The target is the endoribonuclease YbeY from Pseudomonadota.

Target sequence: MIALEIEAEDPRWDAVPDRDGLLQRAADAALAVLPQDTKTDLAATVLLADDEAVRELNRGWRGQDKPTNVLSFPSPDMPSAPGRPRHLGEIALAYETVAREAEAEGKTTADHAAHLVVHAVLHLFGHDHLEEGEAEAMERLEVQALARLGIADPYGPAA

Starting nanobody, numbered sequentially along the chain: EVQLVESGGGLVQPGRSLTLSCAASGFTVSDYPMGWYRQAPGKQRELVAAIHSRLAIYADSVKGRFTISRDNAKNSIYLQMNSLRPEDTALYYCAINKYGNYEKWLNGELDYWGQGTQVTVSS

Co-folded model of the target and the binder:
């Protein structure tokens, strides 16, 4: 199980139906498709922001002054105290880019945001296990996770 | 010339609080990620907390107990350490990575750091 702590900085994110519930289910679905020991409780933080905030984070922390839809920052490795969840890291989403991509791909902002959270959780948790893997393996896990949410395959034939 | 000067360390009892300060010169603290590392005797240096823009990153072992903050007017960062435990005993370093590389932050591959300030948590 993974608990999301969600902070919204841009009010446009309020328009996503059942926003926090959807994103929580997306994170749980991502975890469910990973080979993992289920005894560890997990946590992550999601910052629902805008393009300007995400670009500034990308520039400062990654040295990349360019727009992006999602960023993830793995937590430093530290042993967790017994009975406390292990924090995987921080995720930031850029509203304008997410909305624009959703429109261009003929999907809702909600479905696209859910996909990006699945993607980010897979990267935060499964990164070390899949770093030798191929993009197709990551996409298959994403499709499996999204199917658990009832969200169509984002890599299927375009209309 | 980049210079980082840490202060505020000392000997404290478990459960008490300390505030560490880092005065920076030669650059503007808001322009770059800055943070705190610590190194206990016989252990590797590890990231404690770092801040830039809207994001503060914390090691899991200190999350909820420590708070990093920035004062742009004083060109300084701070580490508020609450509920201190003996495991927090270490030499604490203020650090900067001017070229923004998150993996280097995680690995402790930093451009600049100070001399450190000792924190000892003991009965």
């Amino acid at each position: 199980m993974i608990a999301l702590e969600i902070e919204a900085e841009d009010p446009r994110w309020d328009a996503v139906p059942d926003r926090d519930g959807l994103l929580q289910r997306a994170a749980d679905a991502a975890l469910a498709v990973l080979p993992q020991d289920t005894k560890t409780d997990l946590a992550a933080t999601v910052l629902l922001a805008d393009d300007e905030a995400v670009r500034e984070l990308n520039r400062g922390w990654r040295g990349q002054d360019k727009p992006t839809n999602v960023l993830s920052f793995p937590s430093p490795d530290m042993p967790s105290a017994p009975g406390r969840p292990r924090h995987l890291g921080e995720i930031a989403l850029a509203y304008e880019t997410v909305a624009r991509e959703a429109e261009a791909e003929g999907k809702t902002t909600a479905d696209h945001a859910a996909h990006l959270v699945v993607h980010a959780v897979l990267h935060l948790f499964g990164h070390d296990h899949l770093e030798e893997g191929e993009a197709e393996a990551m996409e298959r896990l994403e499709v499996q996770a999204l199917a658990r949410l009832g969200i169509a395959d984002p890599y299927g034939p375009a209309a | 010339e980049v210079q980082l000067v840490e202060s505020g360390g000392g000997l404290v009892q478990p459960g008490r609080s300390l505030t560490l300060s880092c005065a920076a010169s030669g650059f503007t603290v808001s322009d770059y990620p800055m943070g705190w590392y610590r190194q206990a005797p016989g252990k590797q240096r590890e990231l404690v907390a770092a801040i830039h823009s809207r994001l503060a990153i914390y090691a899991d072992s200190v999350k909820g107990r420590f708070t990093i903050s920035r004062d742009n007017a004083k060109n300084s960062i701070y580490l508020q350490m609450n509920s201190l435990r003996p495991e927090d005993t270490a030499l604490y370093y203020c650090a900067i990575n001017k070229y923004g590389n998150y993996e280097k932050w995680l690995n402790g591959e930093l451009d600049y750091w100070g001399q450190g300030t000792q924190v000892t948590v003991s009965s």

All structures and outcomes here come from computation, with no affinity measured.

## Round 1: Arg54Tyr

The binder's Arg54, in CDR2, forms a salt bridge with target Glu9. Does Arg54Tyr help or harm predicted binding?

It harms it greatly, and no reliable complex emerges. Tyrosine cannot supply the positive charge that pairs with Glu9, which may explain the loss. The starting design stays.

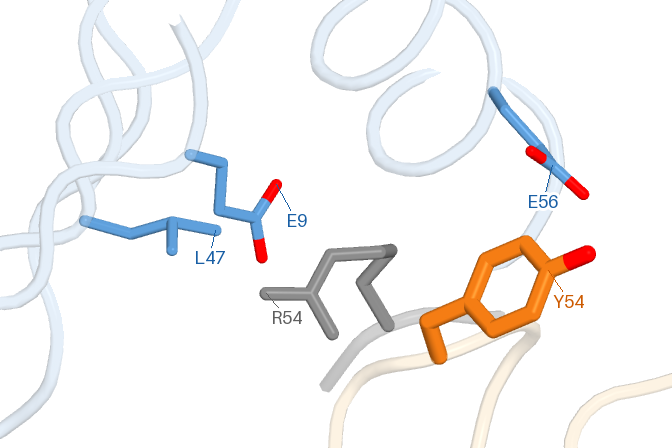
Arg54Tyr overlaid on the earlier pose, with the old side chain gray, the new one orange, and target Glu9, Leu47 and Glu56 blue. Here and below, any dashes link polar atoms that lie close in one sampled model; the text counts only contacts that most of the models share.

## Round 2: Leu55Pro and Gly100Ala

In CDR2, Leu55 nestles against target Leu57, Trp61, Phe73 and Glu90, while Gly100 in CDR3 shares a backbone hydrogen bond with target Gly63. Would binding be better or worse after Leu55Pro and Gly100Ala?

Far worse, by prediction, with no dependable pose. Proline may disrupt the hydrophobic packing, or alanine may restrict a backbone that needs glycine's freedom. Both are dropped.

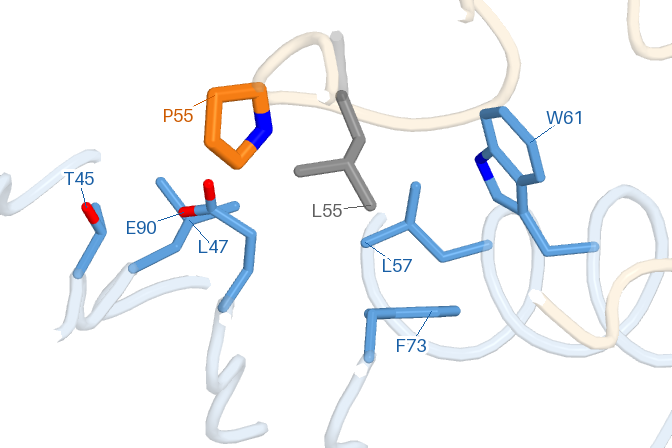
Leu55Pro overlaid on the earlier pose, near target Leu57, Trp61, Phe73 and Glu90.

## Round 3: Leu55Ile and Tyr102Trp

The binder's Leu55 shares target Trp61 and Phe73 with CDR3's Tyr102, which also touches target Arg62 and Pro74 and hydrogen-bonds to the backbones of Trp61 and Pro74. Might Leu55Ile with Tyr102Trp bind more poorly, or hold up?

Much poorer binding is expected, and the binder's placement becomes uncertain. Isoleucine branches closer to the backbone, and tryptophan is larger and lacks the hydroxyl, so either could spoil a close fit.

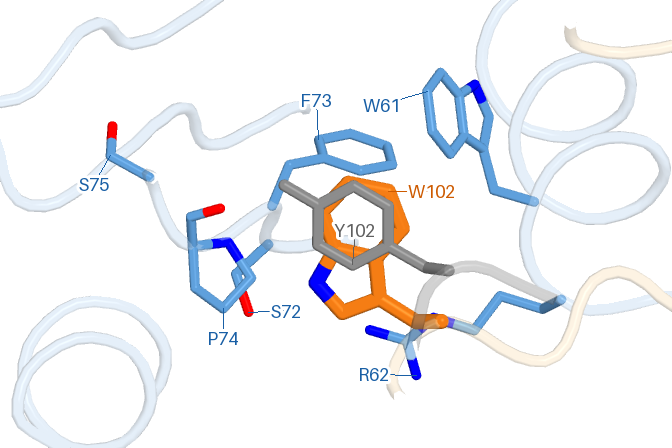
Tyr102Trp beside target Trp61, Arg62, Phe73 and Pro74.

## Round 4: Leu55Asn

Here the binder's Leu55, resting on target Leu57, Trp61, Phe73 and Glu90, changes alone. Is the Leu55Asn version a better binder than the best design so far?

No, it is predicted to be far poorer, without a convincing pose. Asparagine is similar in size but polar, suggesting that this largely hydrophobic patch needs a nonpolar partner.

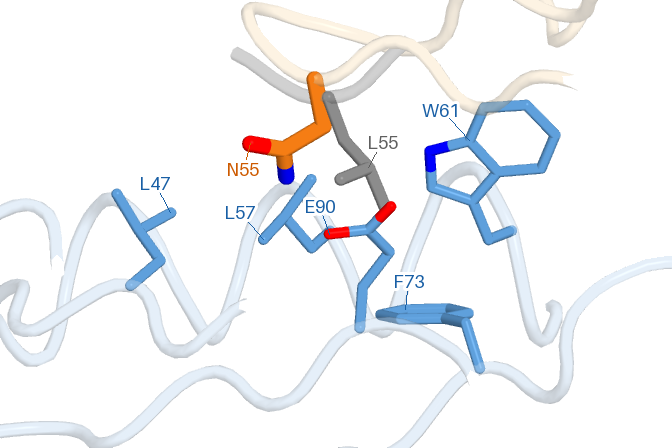
Leu55Asn overlaid on the earlier pose, among target Leu47, Leu57, Trp61, Phe73 and Glu90.

## Round 5: His52Phe

His52, in CDR2, lies against target Gly60 and Trp61. What is the likely effect of His52Phe?

A gain in binding is predicted. Phe52 keeps both contacts and reaches target Glu56, so the larger, less polar ring probably covers this helix better. Elsewhere, binder Arg54 loses its packing against target Glu9, as does binder Tyr102 against target Arg62. His52Phe is carried forward.

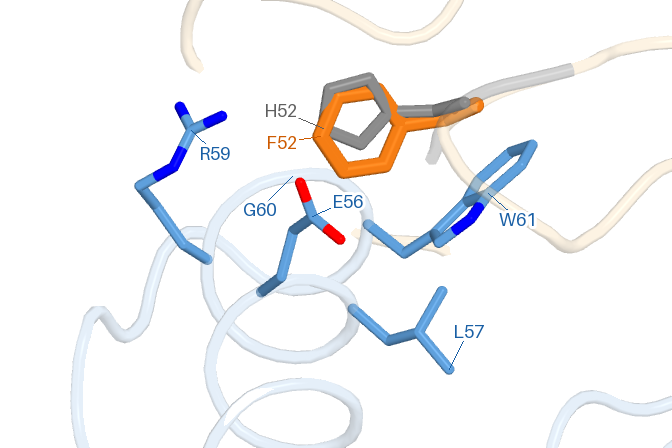
His52Phe beside target Glu56, Gly60 and Trp61.

## Round 6: Glu103Arg

Glu103, in CDR3, only grazes target His127. Put plainly, does Glu103Arg help or harm?

It harms predicted binding severely, leaving no trustworthy complex. So faint a contact does not explain this, although reversed charge or added length may matter.

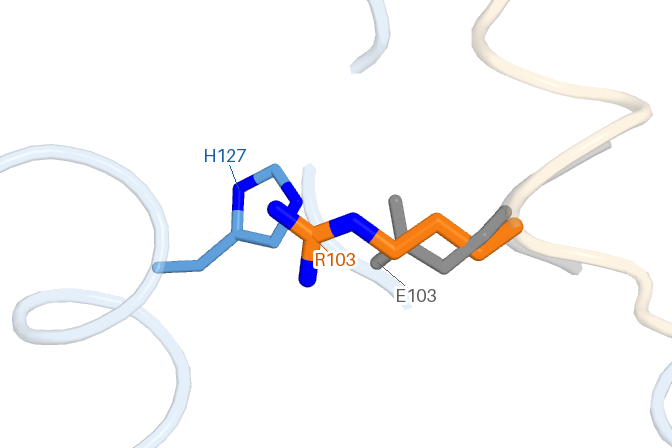
Glu103Arg overlaid on the earlier pose, near target His127.

## Round 7: Phe52Gly

The binder's Phe52 covers target Glu56, Gly60 and Trp61. Would the design bind better or worse after Phe52Gly?

Much worse, the prediction indicates, and no clear pose remains. Removing the side chain presumably uncovers the helix and may also loosen CDR2. Phe52 stays.

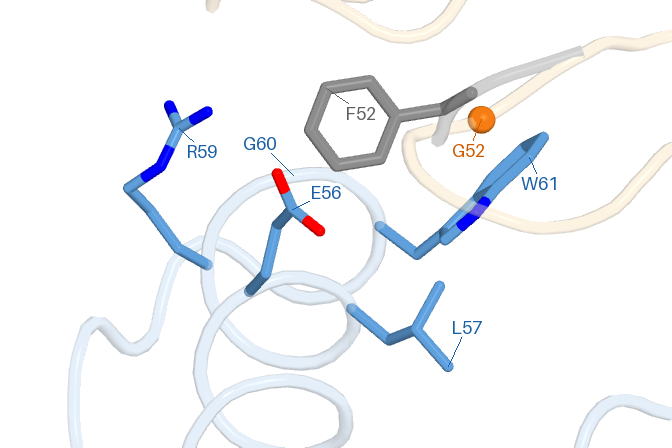
Phe52Gly overlaid on the earlier pose, beside target Glu56, Gly60 and Trp61.

## Round 8: Phe52His and Asn101Asp

While binder Phe52 rests on target Glu56, Gly60 and Trp61, Asn101 in CDR3 merely brushes that tryptophan. Might Phe52His with Asn101Asp weaken binding, or would it hold up?

Binding is expected to be similar. His52 gives up the Glu56 contact, and Asp101 lightly touches target Gly60 and Trp61. Since phenylalanine beat histidine earlier, the aspartate may be offsetting a loss. The best design so far still carries only His52Phe.

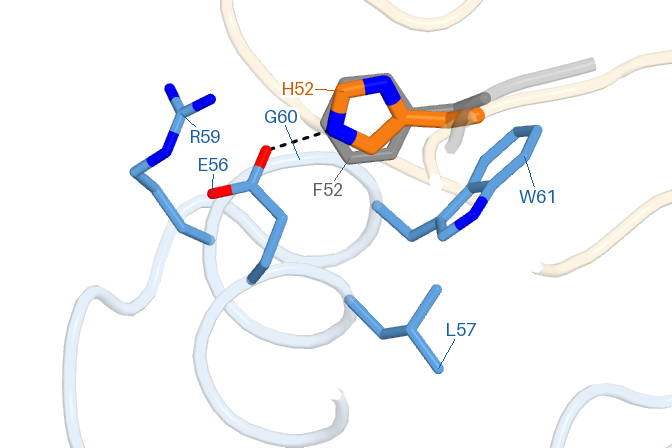
Phe52His beside target Glu56, Gly60 and Trp61.

## Round 9: Pro33Ile

Pro33, in CDR1, sits against target Gly60 and Trp61. Does the Pro33Ile version outdo the best design so far?

No, its predicted binding is far poorer, and it cannot be placed reliably. Proline's compact ring may shape the loop and allow a close approach that branched isoleucine obstructs.

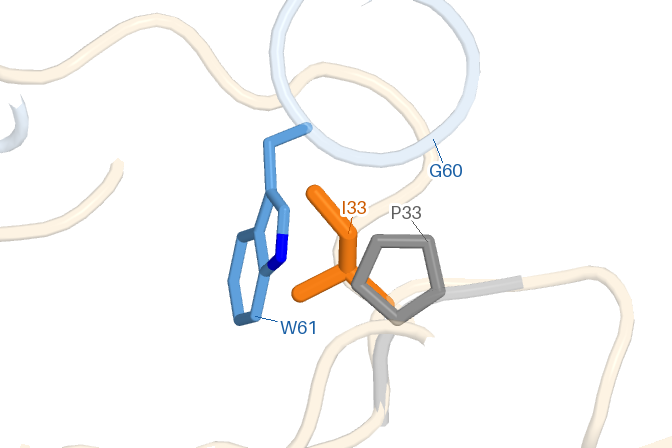
Pro33Ile overlaid on the earlier pose, against target Gly60 and Trp61.

## Round 10: Leu106Glu

Leu106, in CDR3, leans on target Pro74 and Pro76. What is Leu106Glu likely to do?

A large loss of binding is predicted, with no settled pose. The proline rings offer nonpolar surface, probably a poor place to bury a charge.

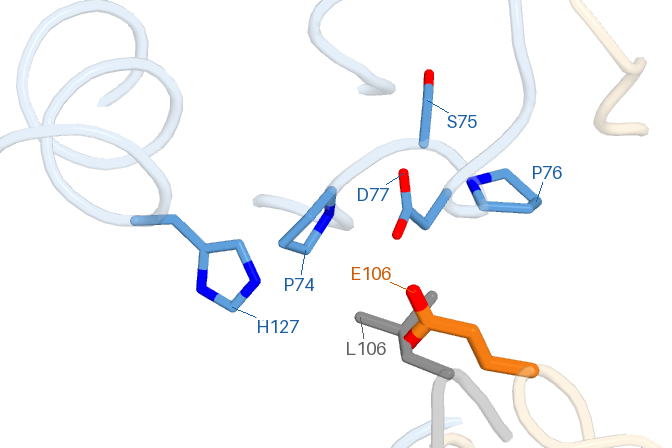
Leu106Glu near target Pro74, Ser75, Pro76, Asp77 and His127.

## Round 11: Tyr102Pro

The binder's Tyr102 contacts target Trp61, Phe73 and Pro74 and hydrogen-bonds to the backbones of Trp61 and Pro74. Is Tyr102Pro a help or a harm?

It does great harm to modelled binding, and no credible complex results. Proline lacks the aromatic ring, the hydroxyl and the backbone amide hydrogen, so packing and hydrogen bonding probably suffer together.

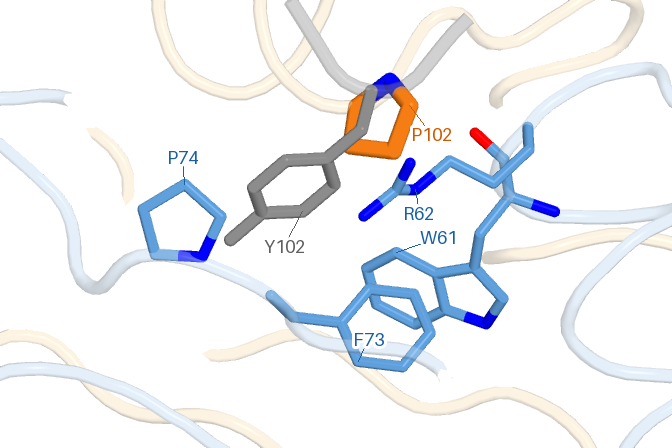
Tyr102Pro beside target Trp61, Arg62, Phe73 and Pro74.

## Round 12: Leu55Ile and Gly100Tyr

Binder Leu55 meets target Leu57, Trp61, Phe73 and Glu90, while binder Gly100 now skims target Trp61, Arg62 and Gly63. Would Leu55Ile with Gly100Tyr bind better or worse?

Far worse, according to the prediction, with the pose unresolved. Tyrosine may crowd the loop, but both variants containing Leu55Ile fare badly, so the blame cannot be assigned.

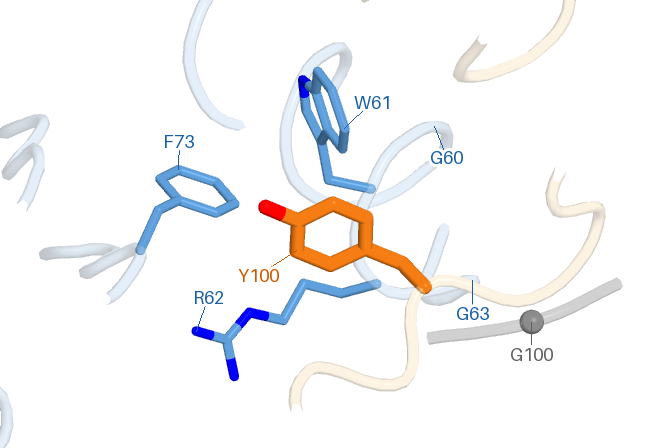
Gly100Tyr overlaid on the earlier pose, near target Trp61, Arg62 and Gly63.

## Round 13: Asn97Asp and Asn101Asp

In CDR3, Asn97 has no lasting contact with the target, and Asn101 just brushes target Trp61. Might Asn97Asp with Asn101Asp bind more poorly, or hold up?

It is expected to bind better. Asp97 still makes no steady contact and Asp101 still only brushes Trp61, so contacts do not explain the gain. Added negative charge might steady the loop or complement target Arg62, but neither replacement can be credited alone. Both join Phe52 in the best design so far.

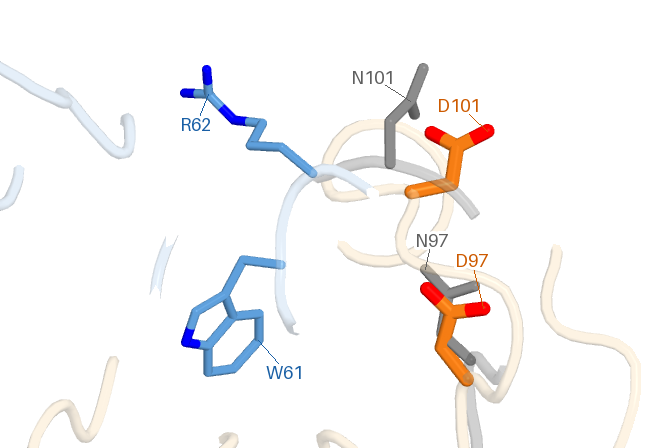
Asn97Asp and Asn101Asp, with target Trp61 and Arg62.

## Round 14: Lys98Leu

Lys98, in CDR3, makes no consistent target contact. Is the Lys98Leu version better than the best design so far?

No, it is predicted to bind more poorly. Leu98 gains no steady contact, and binder Arg54 stops packing against target Leu57. The cause may be indirect, perhaps a change in the loop when the positive charge beside Asp97 disappears. Lys98 stays.

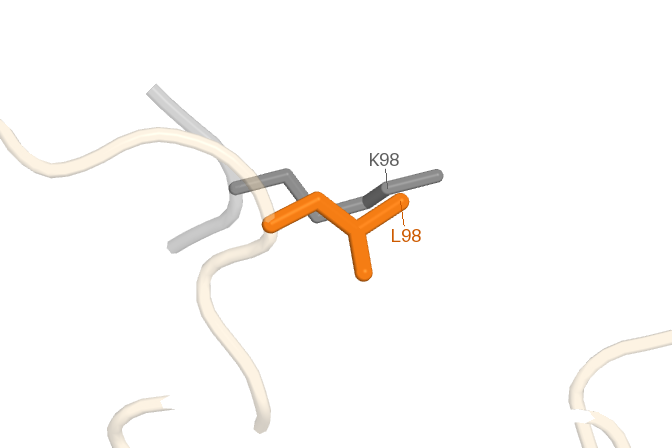
Lys98Leu, with no target residue close enough to draw.

## Round 15: Tyr99Glu

Tyr99, in CDR3, makes glancing contact with target Gly63. What effect is Tyr99Glu likely to have?

No real change in binding is predicted. Glu99 touches Gly63 just as lightly, suggesting that this side chain contributes little. The replacement is not kept.

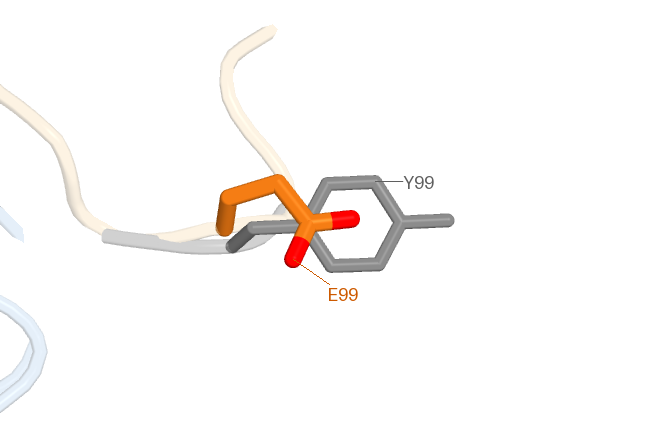
Tyr99Glu, with no target residue near enough to show.

## What the predictions favor

The best design overall carries His52Phe, Asn97Asp and Asn101Asp. It is predicted to bind far better than the start, with moderate confidence in its modelled interface.

Final sequence: EVQLVESGGGLVQPGRSLTLSCAASGFTVSDYPMGWYRQAPGKQRELVAAIFSRLAIYADSVKGRFTISRDNAKNSIYLQMNSLRPEDTALYYCAIDKYGDYEKWLNGELDYWGQGTQVTVSS

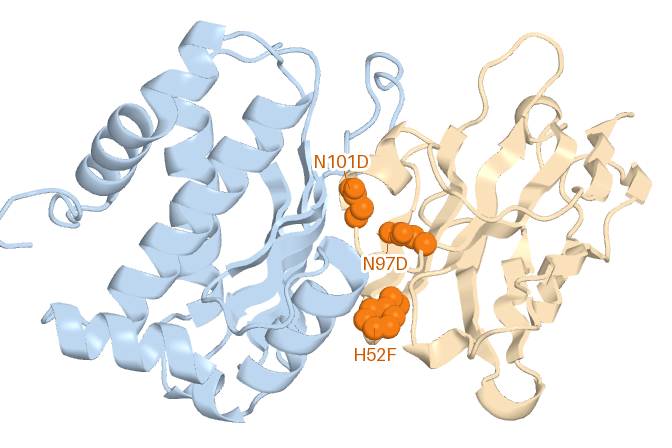
The final complex, with the target pale blue, the binder pale orange and the changed side chains as orange spheres.

The predictions favor surrounding target Trp61 with nonpolar and aromatic binder residues: Pro33, Ala50, Phe52, Leu55, Ile57, Tyr102 and Trp105. Among the options tried, they prefer compact proline at 33, phenylalanine at 52, leucine at 55 and hydrogen-bonding tyrosine at 102. Around this core, binder Leu106 covers target Pro74 and Pro76, binder Gly100 hydrogen-bonds to the backbone of target Gly63, and binder Arg54 and Lys63 form salt bridges with target Glu9 and Glu90, respectively.

In CDR3, they favor aspartates at 97 and 101 together, keep Lys98 and Glu103, and tolerate glutamate at 99. They disfavor polar replacements at 55 or 106, losing the ring at 52 or 102, and removing the charge at 54. Enlarging Gly100 also looks risky, though it is only tried alongside replacements of Leu55.